# Mutating a minibinder against ribosomal protein bL21

The target is large ribosomal subunit protein bL21 from Clostridia.

Target sequence: MYAVVVTGGKQYKVQEGDTLYIEKLNAEPGQKVELTEVLLVEKDGQVKVGTPKVEGAKIVLDVVRHGKGQKIIVFKYKPKKNYRRKKGHRQPFTQVVVEKIEA

Starting binder sequence: GLREEMFRELDAVDADFYREMRELKRRFLAGELSKEEALRELYGIMGSYAQRMERVRRKFGKMALMEVIDRLTEGLEAYRELEELIQ

Backbone model:
Amino acid sequence: MYAVVVTGGKQYKVQEGDTLYIEKLNAEPGQKVELTEVLLVEKDGQVKVGTPKVEGAKIVLDVVRHGKGQKIIVFKYKPKKNYRRKKGHRQPFTQVVVEKIEA
Amino acid sequence: GLREEMFRELDAVDADFYREMRELKRRFLAGELSKEEALRELYGIMGSYAQRMERVRRKFGKMALMEVIDRLTEGLEAYRELEELIQ
């Protein structure tokens, strides 16, 4: 079972048990967070797409920790050159585990 | 073969979807549509896209499933970008 969910303005394709690094949430490690902006659900081979949301669908996340990732500065007008890593600006994230997809 | 036929159908559905999205964006930016009219059309385009992709999934079964999911997932990115522009 797959779902596409939106949180922090970003889209994630997920399955139960996935570990994700998502836009920082206002939740403490050990808490659960429910996401309801579910745009797509696949269950038993059938796919449903919401416009705007799949009604009655939600994703339950377990919050593991917060952290800061390393931002890679990519030349915005030349992204197909070398992808390279630069030390500098770090983006906050929340590490979560997808506990359950209810649909 | 059957797999090639599946990809041709998937590609055709995508081509129509992205063409409709580009045309809607053009008409909105040209002032031809109100915000409300543009959103109504946007929702219709996405609904049609989802319906057509589900018909391909039903026709080709398990072979098509992940392709349909992946293409709809990418289409949802374009849909959300245009929705944000309109709103």

Every structure and binding effect here is computed, not measured.

## 1. S48R+A50G

Scoring S48R+A50G suggests far better predicted binding than the starting design. Both positions lie in binder helix 2. Position 48 makes no lasting target contact as either serine or arginine. A50 rests against target V49, which the glycine only grazes. Elsewhere, binder E54 gains a hydrogen bond to the backbone of target V47, and binder I69 gains contact with target Y2. Removing a methyl group may let the helices settle differently, though neither mutation is tested alone. This mutant becomes the template, the best design so far, on which further mutations are made.

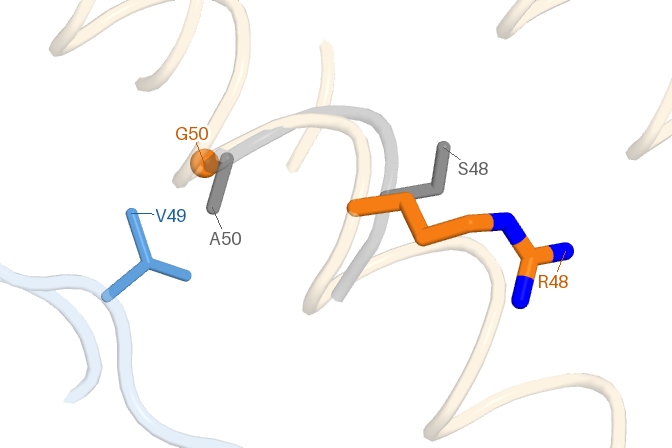
A50G and S48R with target V49, showing old side chains in gray, new ones in orange and the target in blue. Here and below, any dashes link polar atoms that lie close in one sampled model; the text goes by what most predictions agree on, which may be fewer bonds.

## 2. L65D+I69W

In the presence of L65D+I69W, predicted binding appears greatly diminished. In helix 3 of the template, L65 lies against target E42 and G45, and I69 against target Y2 and E42. The mutant has no reliable bound structure, so its contacts are unknown. Aspartate may be repelled by target E42, and tryptophan may be too bulky for the isoleucine's space. The template stays.

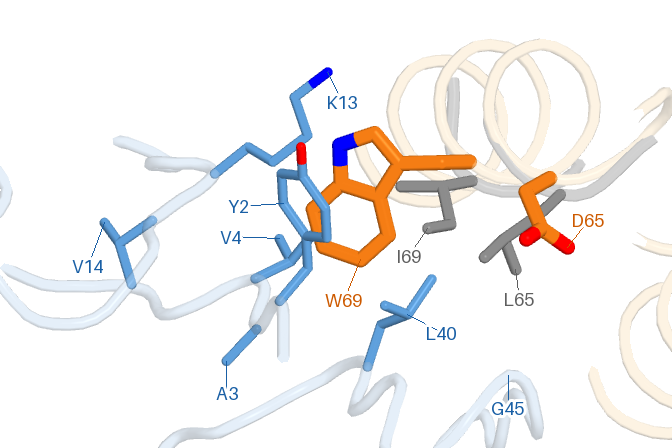
I69W and L65D laid onto the template's pose, with target residues including Y2, K13, L40 and G45.

## 3. L65Y+D70L

L65Y+D70L — predicted call: far worse. Binder D70, in helix 3, forms a salt bridge with target K13 that leucine cannot make. Tyrosine at 65 meanwhile puts a large ring where leucine fits against target E42 and G45. Either could explain why the mutant cannot be placed on the target with confidence. Neither mutation is kept.

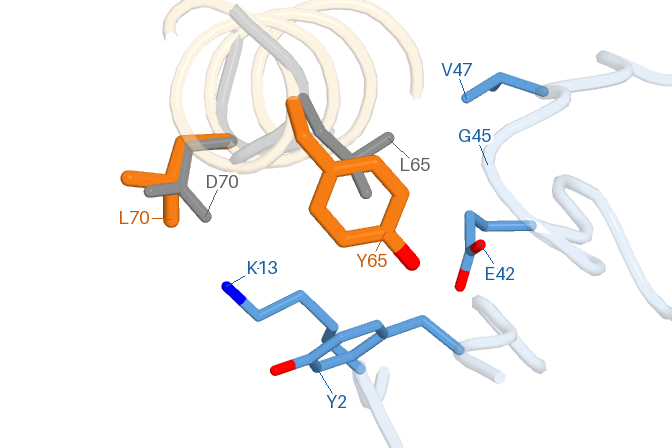
L65Y and D70L laid onto the template's pose, with target residues including K13, E42 and G45.

## 4. M66V+E77T

Predicted binding with M66V+E77T holds at about the template's level. In binder helix 3, M66 leans on target Y2 and E77 on target Q11. Valine loses the steady Y2 contact, and threonine only brushes Q11. Shortening both side chains has little net effect, which suggests that these contacts are secondary. The template is unchanged.

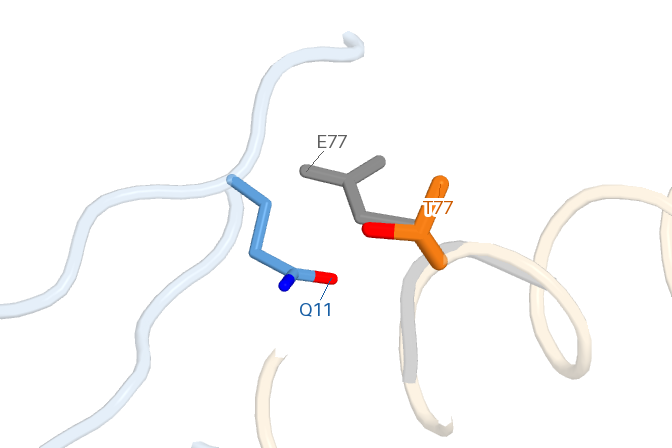
E77T with target Q11.

## 5. Y43F+I69V

The Y43F+I69V mutant is expected to bind far less tightly than the template. Binder Y43, in helix 2, sits against target P52, while binder I69 meets target Y2 and E42. The mutations remove only a hydroxyl and a methyl group, yet no dependable binding mode emerges. A close fit may matter at one or both sites, but the contacts do not explain so large a loss. Both mutations are dropped.

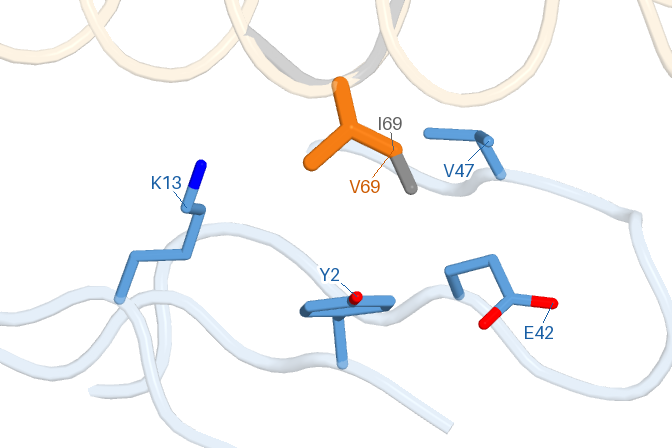
I69V laid onto the template's pose, with target Y2, K13, E42 and V47.

## 6. E54L+L65K

In this binder, E54L+L65K sharply reduces predicted binding. A leucine side chain cannot replace the hydrogen bond from binder E54 to the backbone of target V47. Lysine at 65 could in principle pair with target E42, but it replaces a compact hydrophobic group with a flexible, charged one. The mutant's placement is too uncertain to show new contacts, and the two effects cannot be separated. The template stands.

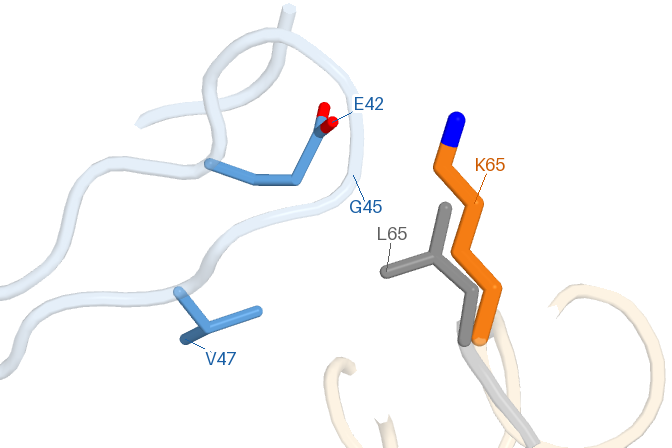
L65K laid onto the template's pose, with target E42, G45 and V47.

## 7. D70L+L76P

Scoring D70L+L76P points to far poorer predicted binding. Binder L76 covers a hydrophobic patch formed by target V4, L39 and L40. Proline offers less surface to that patch and, lacking a backbone NH, tends to disrupt helices. D70L also removes the charge that pairs with target K13. Both are plausible reasons why no convincing complex forms in the model, and neither is carried forward.

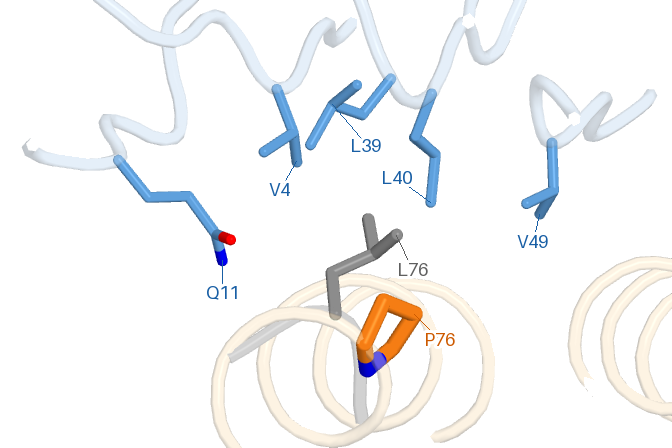
L76P laid onto the template's pose, with target V4, Q11, L39, L40 and V49.

## 8. V13A+M66P

With V13A+M66P present, modelled binding appears much weaker. Binder V13, in helix 1, has no regular target contact, and binder M66 touches target Y2. The mutant finds no trustworthy position on the target. Since mutant 4 tolerates losing the M66 contact, distortion of helix 3 by proline is a likelier cause than that loss. V13A could also loosen the binder's own fold. The template is retained.

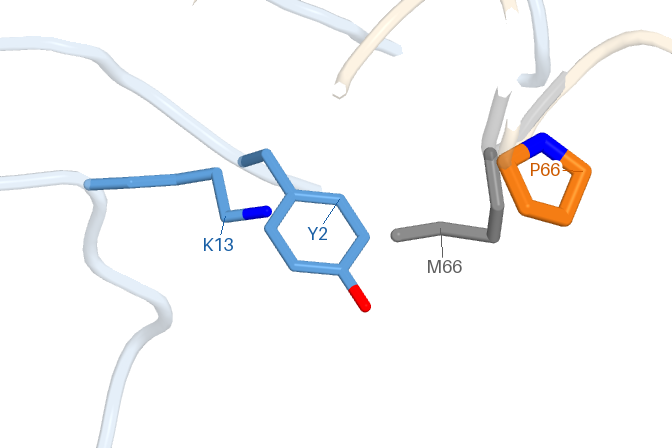
M66P with target Y2 and K13.

## 9. R57L+Y79E

R57L+Y79E — computed call: far worse. Binder R57 reaches from helix 2 to the target loop at G45, resting on it and hydrogen bonding to its backbone. Leucine has neither the reach nor the side-chain donors to do this. Binder Y79, in helix 3, only skims target P52, though a new charge there may carry its own cost. The mutant's bound arrangement is unresolved, and it is set aside.

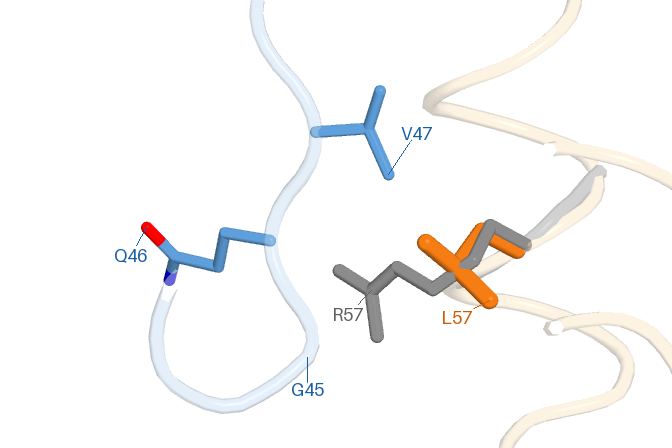
R57L laid onto the template's pose, with target G45, Q46 and V47.

## 10. Q51E+Y79M

Predicted binding with Q51E+Y79M improves. Binder position 51, in helix 2, has no persistent target contact before or after, and methionine at 79 gives up the tyrosine's faint touch on target P52. The contacts do not account for the gain. The result does suggest that the tyrosine is dispensable. This mutant becomes the template, adding Q51E+Y79M to S48R+A50G.

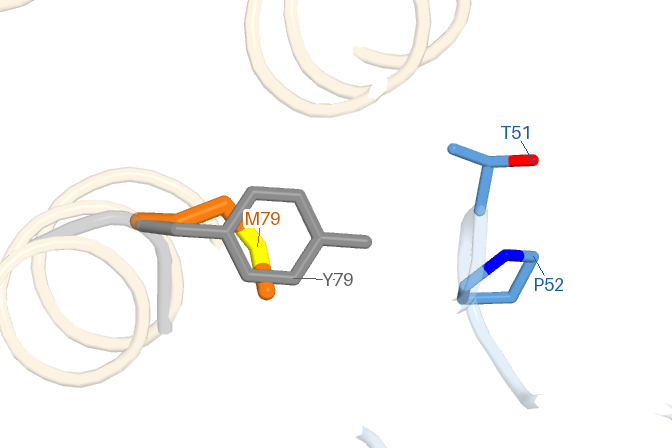
Y79M with target T51 and P52.

## 11. T73S+E77A

The T73S+E77A mutant is expected to bind less tightly than the new template. In binder helix 3, T73 presses on target V4 and makes a backbone hydrogen bond with target Q11. Serine keeps that bond and adds another to Q11, but loses V4. At binder position 77, a backbone hydrogen bond replaces the packing against Q11, and binder R80 also gains a hydrogen bond to that residue. The added polar contacts apparently fail to repay the lost packing, perhaps because they must compete with water. The template stays.

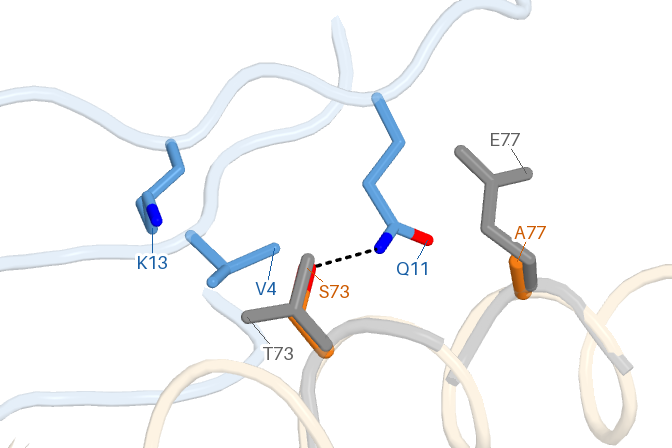
T73S and E77A with target V4, Q11 and K13.

## 12. M66Q+R80V

In this binder, M66Q+R80V greatly reduces computed binding. Binder R80, in helix 3, stretches across target V6, Q11 and L39 and hydrogen bonds to the backbone of target G9. Valine is short and has no side-chain donor. Glutamine at 66 also puts a more polar group beside target Y2. No credible complex is obtained. Given the tolerance for M66V, R80V is the stronger suspect, though it is not isolated. Both are discarded.

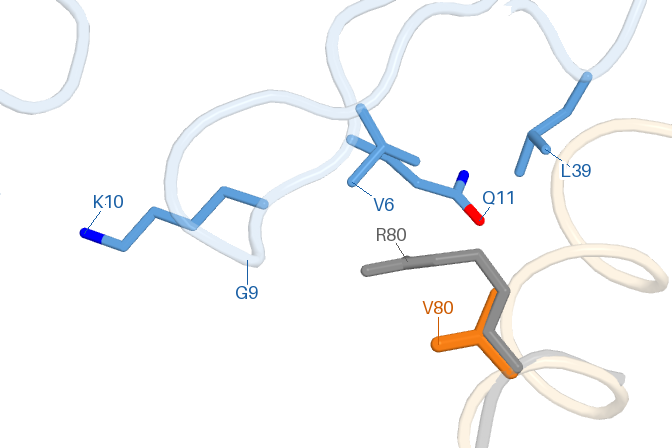
R80V with target V6, G9, K10, Q11 and L39.

## 13. L10M+R80T

Scoring L10M+R80T suggests much poorer predicted binding. Binder position 10, in helix 1, makes no sustained target contact in either form. Threonine at 80 hydrogen bonds to target Q11 but loses the arginine's hold on target V6, G9 and L39. Nearby contacts with Q11 shift too: binder L76 gains a backbone hydrogen bond, binder T73 loses its own, and binder E77 no longer rests there. This suggests that a long side chain at 80 helps seat this end of the helix, although L10M may contribute. The template is unchanged.

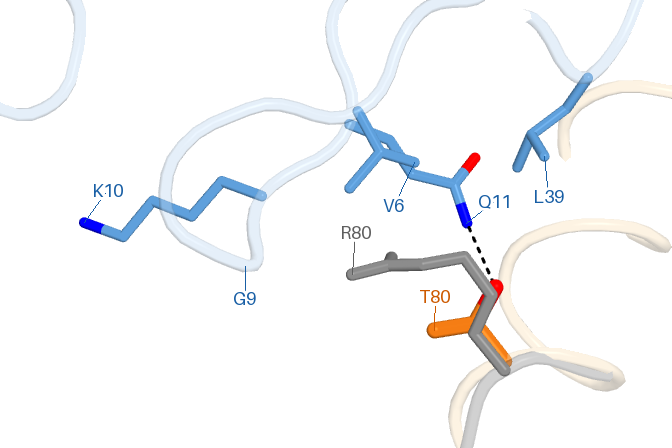
R80T with target V6, G9, K10, Q11 and L39.

## 14. I69V+L76S

In the presence of I69V+L76S, predicted binding appears severely diminished. Serine places a small polar group where binder L76 covers target V4, L39 and L40, a poor match for those hydrophobic side chains. Valine trims the residue facing target Y2 and E42. As with mutant 5, which shares I69V, the binder cannot be reliably positioned, so L76S cannot take all the blame. Neither is kept.

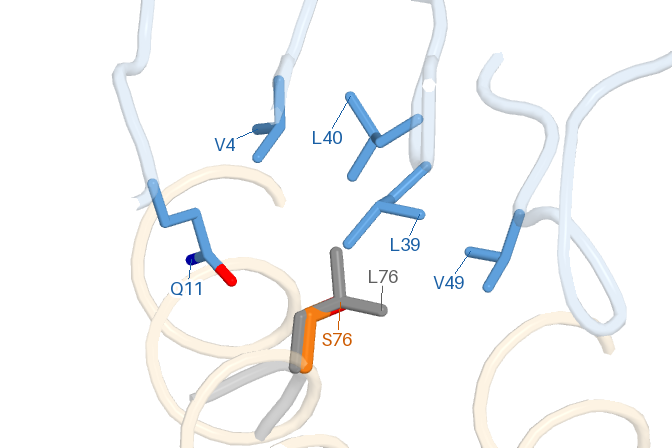
L76S laid onto the template's pose, with target V4, Q11, L39, L40 and V49.

## 15. E77R+R80K

Modelled binding with E77R+R80K holds roughly steady. Arginine at binder position 77 lies against target Q11 as glutamate does, despite the reversed charge. Lysine at 80 keeps contact with target L39, gives up target V6, G9 and Q11, and forms a salt bridge with target E37. That new pairing may offset the losses, an option that valine and threonine lack. With no clear gain, the template stands.

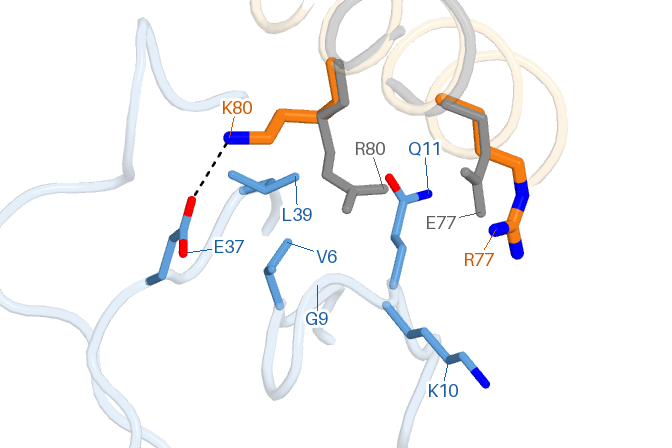
R80K and E77R with target residues including V6, G9, Q11, E37 and L39.

## 16. D70N+R80V

The D70N+R80V mutant is predicted to bind far less tightly than the template. Asparagine is close in size to binder D70 but lacks the charge for a salt bridge with target K13. R80V again removes the long side chain that spans target V6, G9, Q11 and L39. The model gives no firm placement, and the cost of D70N alone is unknown. Both are dropped.

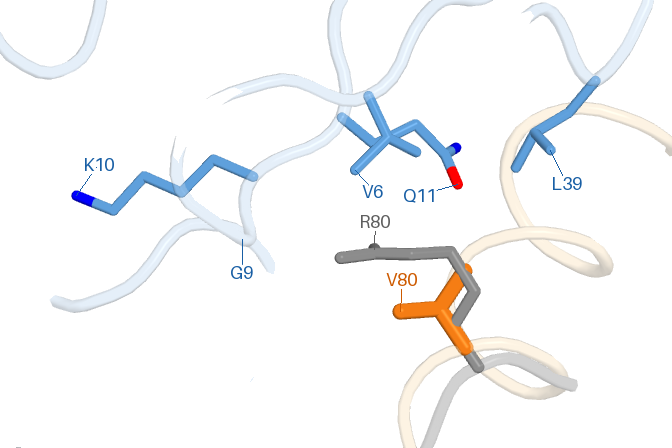
R80V with target V6, G9, K10, Q11 and L39.

## 17. E54H+L65F

In this binder, E54H+L65F strongly reduces predicted binding. Histidine may not reproduce the geometry of the hydrogen bond from binder E54 to the backbone of target V47. Phenylalanine keeps position 65 hydrophobic, but its ring may crowd target E42 and G45. Both readings are tentative because the mutant has no well-defined bound structure. The template is retained.

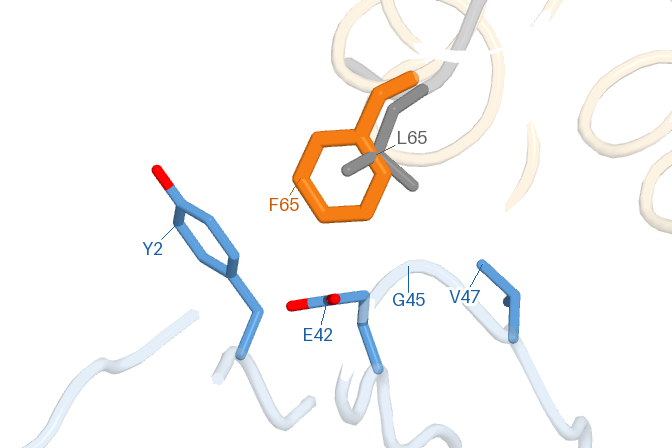
L65F laid onto the template's pose, with target Y2, E42, G45 and V47.

## 18. A15R+E41R

Scoring A15R+E41R suggests better predicted binding. Binder positions 15, in helix 1, and 41, in helix 2, form no stable target contact before or after, so direct contacts leave the gain unexplained. The pair makes the binder more positive, which could affect long-range electrostatics or its own fold. This mutant becomes the template.

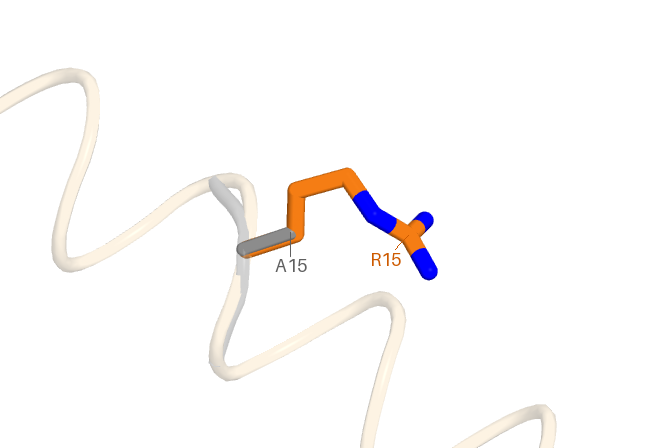
A15R, with no target residue close enough to be drawn.

## The resulting design

Mutant 18 is the best overall. It carries A15R+E41R+S48R+A50G+Q51E+Y79M, has a confidently modelled interface, and is predicted to bind far better than the starting design.

Final binder sequence: GLREEMFRELDAVDRDFYREMRELKRRFLAGELSKEEALRRLYGIMGRYGERMERVRRKFGKMALMEVIDRLTEGLEAMRELEELIQ

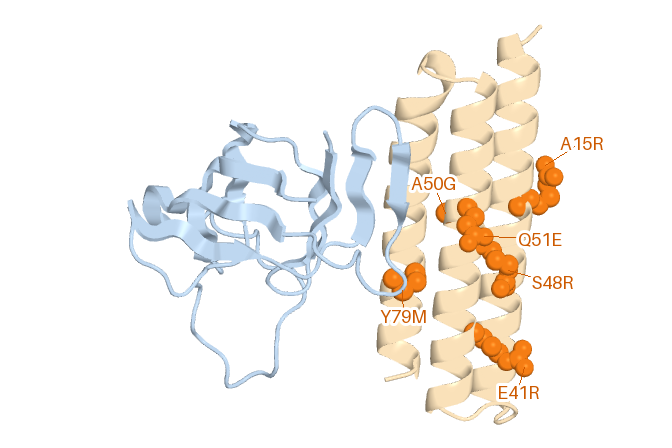
The whole final complex, with the target in pale blue, the binder in pale orange and side chains that differ from the start as orange spheres.

## What this target wants from a binder

The predictions favor a helix that lays aliphatic side chains across the target's strands. In binder helix 3, L76 covers target V4, L39 and L40, and L72 meets target L40 and V49. Binder T73 touches target V4, binder I69 meets target Y2 and E42, and binder L65 fits against target E42 and G45. From helix 2, Y43 rests on target T51 and P52, and M46 on target V49.

Around this packing, they favor polar side chains with suitable reach and charge: binder E54 and R57 for the backbone of target V47 and G45 respectively, and binder D70 for target K13. Binder position 80 does best with a long, positive residue, either arginine or, alongside E77R, lysine. Binder positions 66 and 77 appear more forgiving.

The predictions disfavor mutants that put proline in helix 3, shorten binder residues 73, 76 or 80 to small side chains, resize I69, place a charge or ring at 65, or remove the polar anchors. Even Y43F deserves caution. Because every mutant is a pair, these single-position preferences are inferences. All the predicted gains come from mutations at the edge of the interface or away from it, with the central contact residues left in place.